The target is an AMMECR1 domain-containing protein from Candidatus Lambdaproteobacteria.

Target sequence: MGPSYYSDEQKKALLLLARKELEEKLLGKKYNQKAFSDPAFLAPRGCFVTLYKAGELRGCIGQLESDEPLGRLVPVLAVESALQDRRFAPVQGDELGQIVIEISVLTPPQAMGPGTIDQLLERLRPLVDGVILEAQGRRATFLPQVWEQLSSKKEFISSLCRKAALPADYWREGAMQLYTYQAHHFKEET

Starting minibinder sequence: MSEERKIYALITSLYKALMKSKKVSEEEKEELKKMQVIFLSGDDPSDEFVREFLSYMLSLLRR

All structures and binding outcomes described here are computed predictions rather than measurements.

The first variant makes E31Q, M35K and I38K in helix 2 of the binder, and its predicted affinity is much lower than that of the starting design. Originally, Ile38 rests against target Ser159, Arg162 and Lys163, while Glu31 forms a salt bridge with Arg162 and Met35 grazes it. The variant cannot be placed reliably on the target. Removing an acid and adding two lysines beside this basic patch probably causes repulsion. The starting design remains the running best.

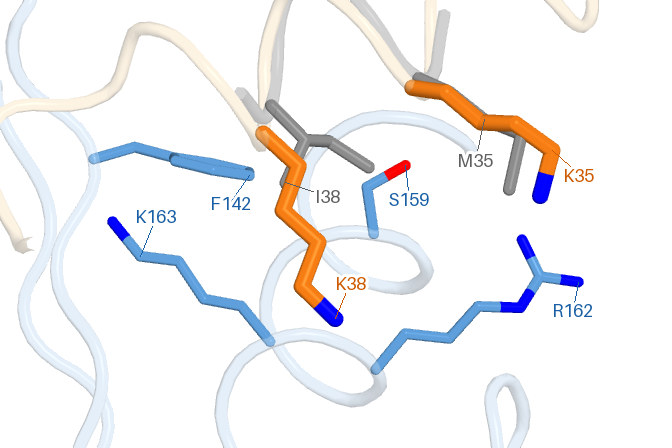
I38K and M35K near target Ser159, Arg162 and Lys163, with old side chains in gray, new ones in orange and target residues in blue. Throughout, dashed lines are the polar contacts of just the one model drawn; a bond that most other predictions lack is treated as absent in the text.

With M35G, I38G, D44P and E52A, predicted affinity decreases. Gly38 only brushes the target, the loop residue Pro44 trades salt bridges to target Arg86 and Arg87 for packing against Ile61 and Arg87, and Ala52 in helix 3 loses the bridge to target Arg162. The lost packing and charge pairs could both contribute, and two glycines may also loosen helix 2.

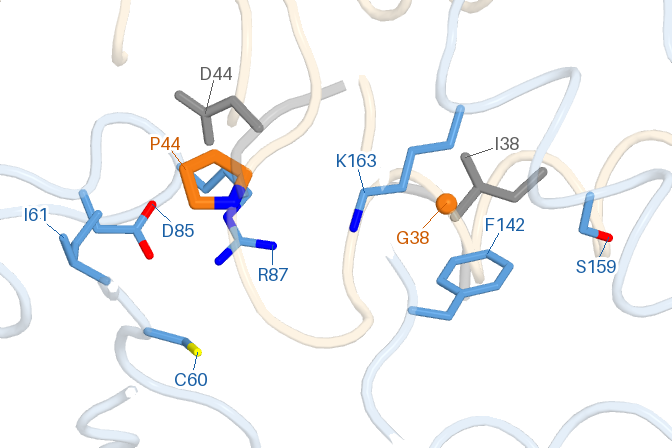
D44P and I38G near target Ile61, Arg87, Phe142 and Lys163.

The combination of R5Q, K34V and P45A gives a better predicted binder. In helix 1, Gln5 keeps the arginine's hydrogen bond to the backbone of target Phe88 and still lies against target Arg86, now without a positive charge. Val34 gives up a salt bridge to target Glu155, and Ala45 makes only light contact. Nearby, binder Asp43 gains packing with target Phe48, Ser46 a hydrogen bond to the backbone of target Lys163, and Asp47 a bridge to target Arg86. Less positive charge and a loop freed from proline may both help. This variant becomes the running best.

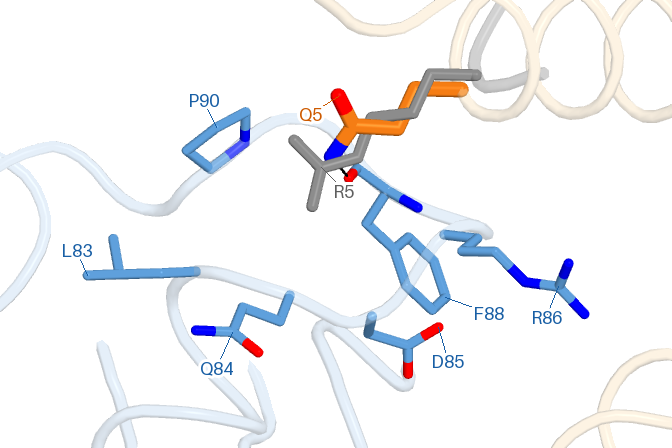
R5Q near target Leu83, Arg86, Phe88 and Pro90.

Adding L40N, S41Y and E52D lowers predicted affinity. The small loop residue Ser41 sits against target Phe142 and hydrogen bonds to Lys163 through its side chain; tyrosine loses both contacts and lies against target Val146. Asp52, one carbon shorter than glutamate, no longer bridges to target Arg162, whereas Asn40 preserves contact with target Leu57. Fit at position 41 and reach at position 52 are therefore plausible causes.

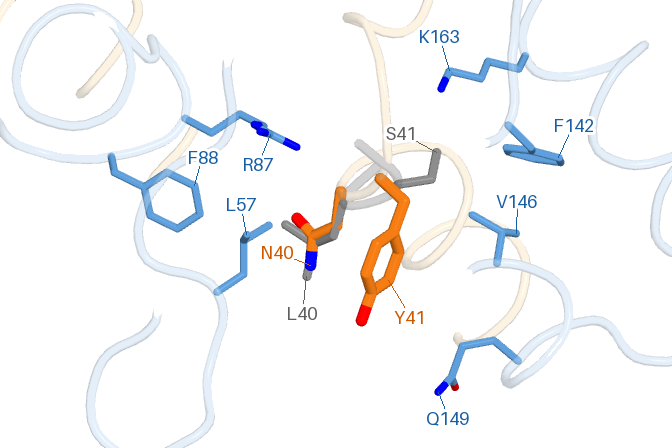
S41Y and L40N near target Leu57, Phe142, Val146 and Lys163.

A45K with E48D leaves predicted affinity about the same, and neither is kept. In helix 3, Asp48 retains both the salt bridge to target Arg138 and the packing against Ala165, suggesting that either acid serves here. Lys45 rests against target Lys163 but brings its charge close to target Arg87. New salt bridges from binder Asp43 and Asp44 may offset this and the loss of backbone hydrogen bonds to that arginine.

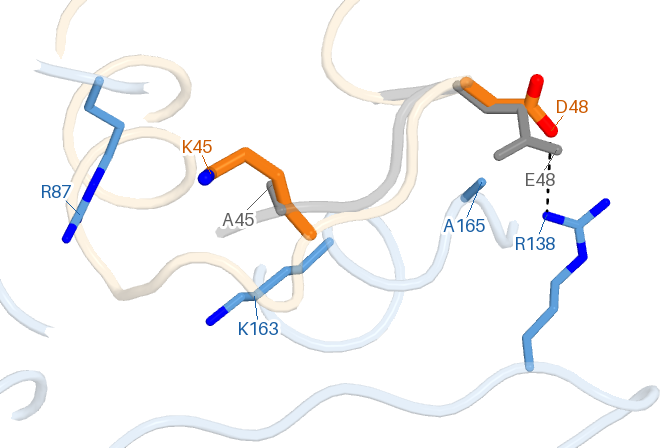
A45K and E48D near target Arg87, Arg138, Lys163 and Ala165.

For I7T and D43E, predicted affinity is essentially unchanged, so the running best stands. Position 7 in helix 1 has no persistent contact with either side chain. Glu43 keeps the aspartate's packing against target Phe48 and its backbone hydrogen bond to Lys163, adding contact with target Thr141 but losing the salt bridge to Lys163. The exchange appears roughly even.

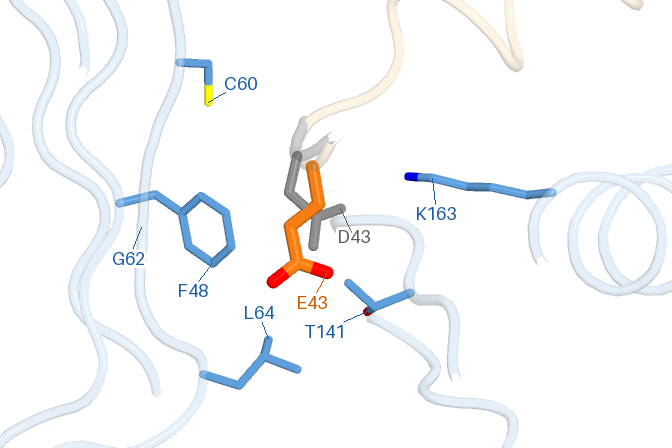
D43E near target Phe48, Thr141 and Lys163.

The variant carrying F39M and F49L is a poorer predicted binder. Met39 in helix 2 maintains a backbone hydrogen bond to target Arg87 but lacks the ring's packing against it. In helix 3, Leu49 contacts target Lys163 where Phe49 lay against Arg162, and binder Ser46 and Glu48 each lose a contact. Aromatic rings make good partners for the flat end of arginine, which may explain part of the decrease.

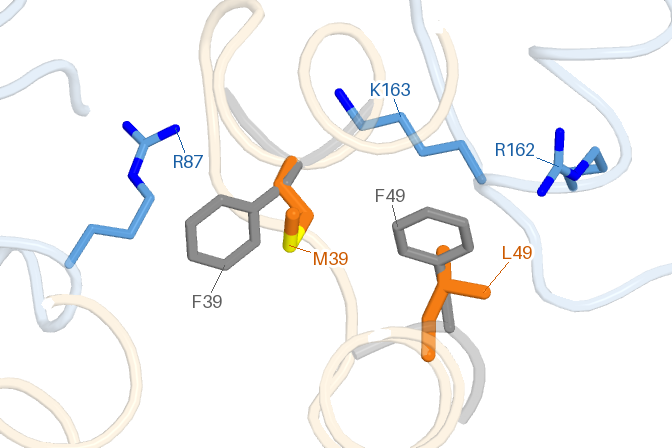
F49L and F39M near target Arg87, Arg162 and Lys163.

L40Q, G42Y and A45E together make little difference to predicted affinity and are not carried forward. Tyr42 adds packing against target Phe48 and Thr141, but Gln40 loses the leucine's contact with target Leu57, and Glu45 only skims target Lys163. Binder Phe39 also comes away from target Arg87. The loop seems able to house a ring at position 42, at the price of neighboring contacts.

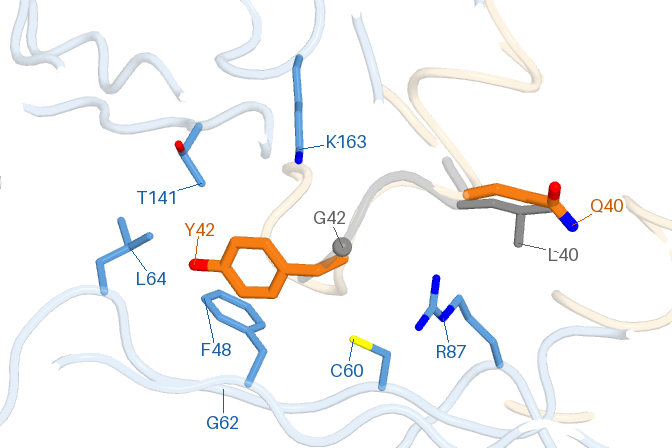
G42Y and L40Q near target Phe48, Arg87, Thr141 and Lys163.

When I38E and S41I are introduced, predicted affinity decreases sharply. No dependable bound structure emerges, so only the original contacts offer clues. An acid might seem suited to target Arg162 and Lys163, but Ile38 probably supplies a nonpolar surface for their long carbon chains. Isoleucine at position 41 also removes the hydroxyl that bonds to target Lys163, so either mutation could be responsible.

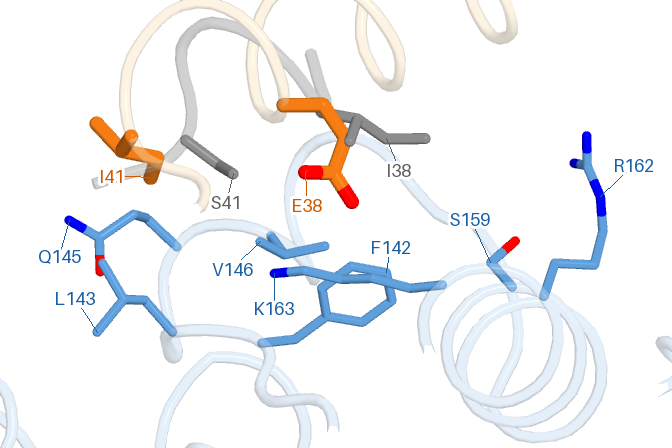
S41I and I38E near target Phe142, Ser159, Arg162 and Lys163.

The next variant combines E4K, D43E, D44E and S46A, and predicted affinity increases. Glu43 stays against target Phe48 and now bridges to Arg139. Glu44 keeps the bridge to target Arg86, adding a hydrogen bond to its backbone and packing against Arg87. Ala46 loses the serine's side-chain hydrogen bond but holds the backbone bond to target Lys163 and settles against Ala164 and Ala165. These loop gains apparently outweigh the change in helix 1, where Lys4 replaces a bridge to target Arg86 with a like charge. D43E appeared earlier without a gain, so any benefit from it may depend on its neighbors. All four mutations enter the running best.

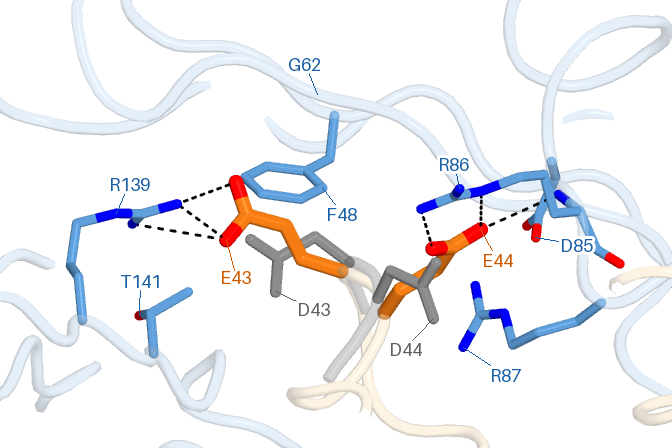
D43E and D44E near target Phe48, Arg86, Arg87 and Arg139.

The reversion K4E, made alongside V37T and F39I, yields a comparable predicted binder and is not retained. Glu4 recovers its bridge to target Arg86, and Thr37 adds a hydrogen bond to target Gln149 while keeping the valine's packing against Gln149 and Leu150. Ile39, like methionine earlier, loses the ring's packing against target Arg87. These effects may cancel, or each may be small.

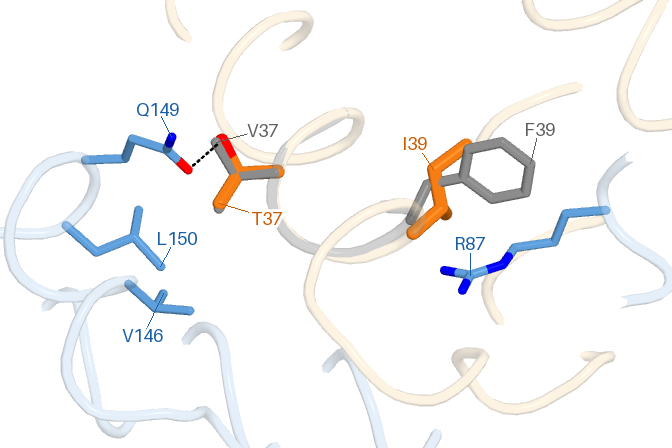
V37T and F39I near target Arg87, Gln149 and Leu150.

V37T, I38D and F49D produce a far poorer predicted binder, with no trustworthy placement on the target. In the running best, Ile38 and Phe49 both lie against target Arg162. Since Thr37 was tolerated in the preceding variant, the aspartates are the likelier cause: they remove nonpolar surface and introduce charges that are costly to bury.

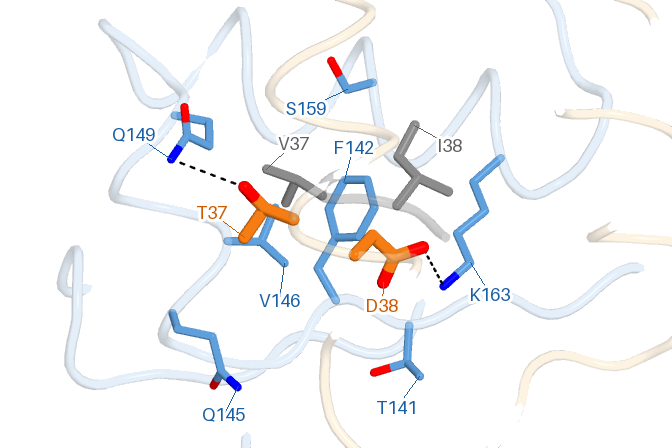
I38D and V37T near target Phe142, Gln149, Ser159 and Lys163.

With L40D and D47P, predicted affinity is higher, and this variant becomes the running best. The mutated residues' own contacts do not explain the gain. Asp40 loses a backbone hydrogen bond to target Arg87 and most of the leucine's contact with Leu57, while position 47 has no lasting contact before or after. Elsewhere, binder Lys16 gains a salt bridge to target Glu56, and Gln5 shifts its packing from target Arg86 to Phe88 and Ala89. Proline often suits the first turn of a helix, so Pro47 may steady helix 3, and the pair may subtly reseat the binder.

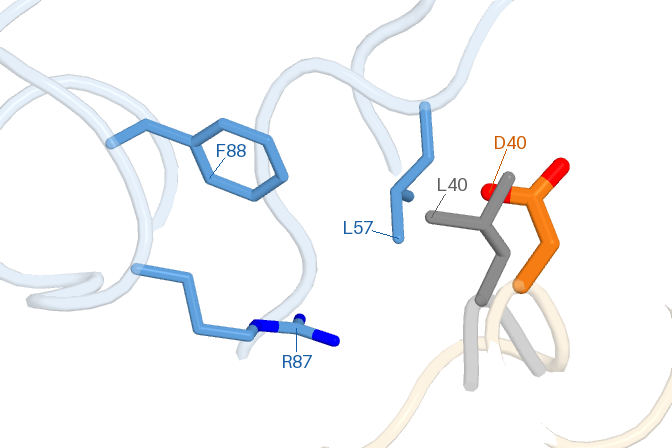
L40D near target Leu57, Arg87 and Phe88.

Predicted affinity after A46F and E48K is much lower. Phe46 still contacts target Ala164 and Ala165 and reaches Arg138, but the backbone hydrogen bond to target Lys163 disappears. Lys48 loses the salt bridge to target Arg138, and binder Glu43 loses its bridge to target Arg139. Both a bulky ring displacing the loop and a charge reversal beside an arginine could contribute.

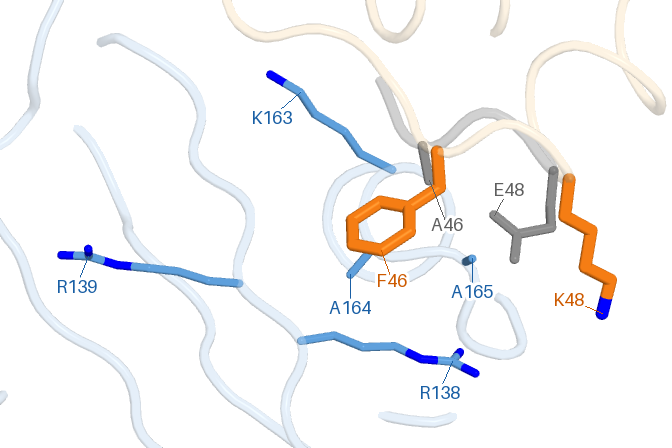
A46F and E48K near target Arg138, Arg139, Lys163 and Ala165.

A variant with V34Y, D40W, G42Y and E48Q shows a large decrease in predicted affinity. Each ring finds contacts: Tyr34 with target Leu150 and Glu155, Trp40 with target Phe88, and Tyr42 with target Phe48, Cys60 and Ile61. However, neutral Gln48 cannot form the salt bridge to target Arg138, and binder Lys16 parts from target Glu56. The added packing seemingly fails to make up for these charge pairs. Tyr42 was tolerated earlier and is unlikely to be the sole cause.

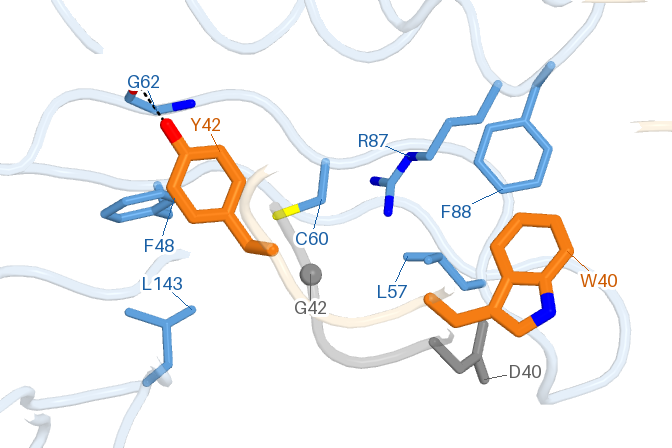
G42Y and D40W near target Phe48, Cys60, Arg87 and Phe88.

Combining V34K, I38E, D40Y and E43W gives a much poorer predicted binder. Its bound arrangement is too uncertain to assign contacts. The mutations replace Val34, which rests on target Leu150, remove the acid that pairs with target Arg139, and again put a charge in place of Ile38. That last feature is shared by every variant lacking a reliable placement, making it the leading suspect.

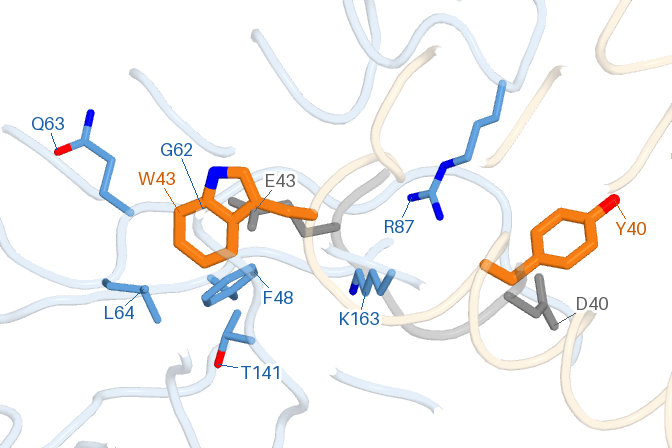
E43W and D40Y near target Phe48, Arg87, Thr141 and Lys163.

With Y8Q, A45L and E52R, predicted affinity decreases greatly. Gln8 loses the tyrosine's packing against target Arg87, and its helix 1 neighbor Gln5 separates from target Phe88 and Ala89. Arg52 cannot replace the glutamate's bridge to target Arg162. Leu45 contacts target Lys163 as alanine did, so the losses on helices 1 and 3 are the more probable explanation.

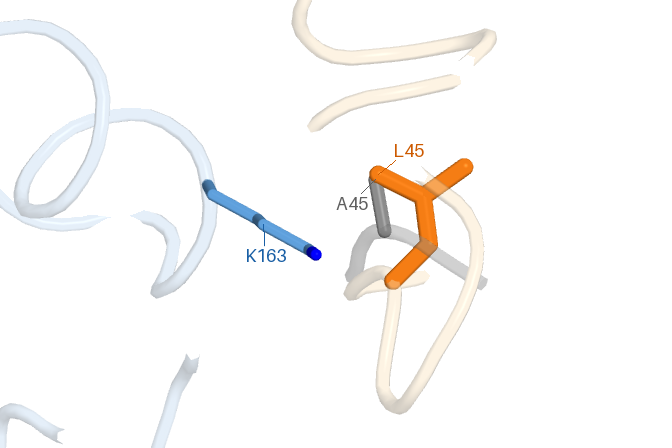
A45L near target Lys163.

The best design overall is the variant that introduced L40D and D47P. It also carries E4K, R5Q, K34V, D43E, D44E, P45A and S46A. Its predicted affinity is much higher than that of the starting design, and its interface is modelled with confidence.

Final sequence: MSEKQKIYALITSLYKALMKSKKVSEEEKEELKVMQVIFDSGEEAAPEFVREFLSYMLSLLRR

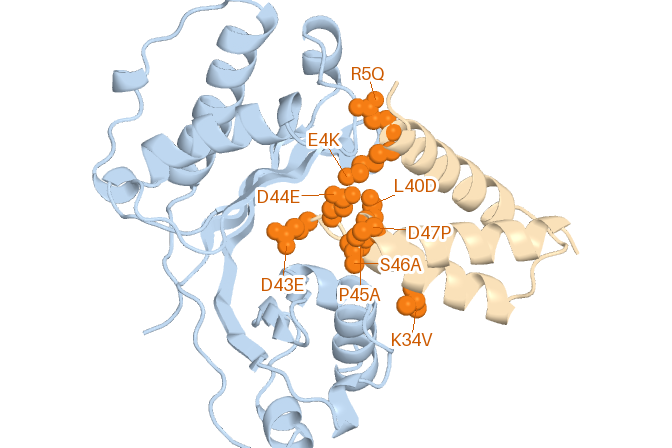
The final complex, with the target in pale blue, the binder in pale orange and side chains that differ from the start as orange spheres.

The predictions favor a binder that meets this target's arginine- and lysine-rich surface with nonpolar packing flanked by acids, although every variant changes several residues and individual roles remain inferences. The packing centers on binder Ile38, against target Ser159, Arg162 and Lys163. It is supported by valines at 34 and 37 on target Leu150, and by aromatic rings at 49 and 8 on target Arg162 and Arg87, respectively. The favored acids are glutamates at 31 and 52 for target Arg162, glutamate at 43 for target Arg139, and either acid at 48 for target Arg138. Small loop residues, Ser41 and Ala46, preserve hydrogen bonds to target Lys163, while helix 1 contributes Gln5 at the backbone of target Phe88 and Lys16 at target Glu56.

The predictions disfavor a charge or glycine at binder position 38, loss of the acid at 48, replacement of glutamate at 52, and bulky side chains at 41 or 46. Positions 4 and 45 appear more tolerant, and extra aromatic packing brings no predicted gain when existing salt bridges or backbone hydrogen bonds are lost alongside it.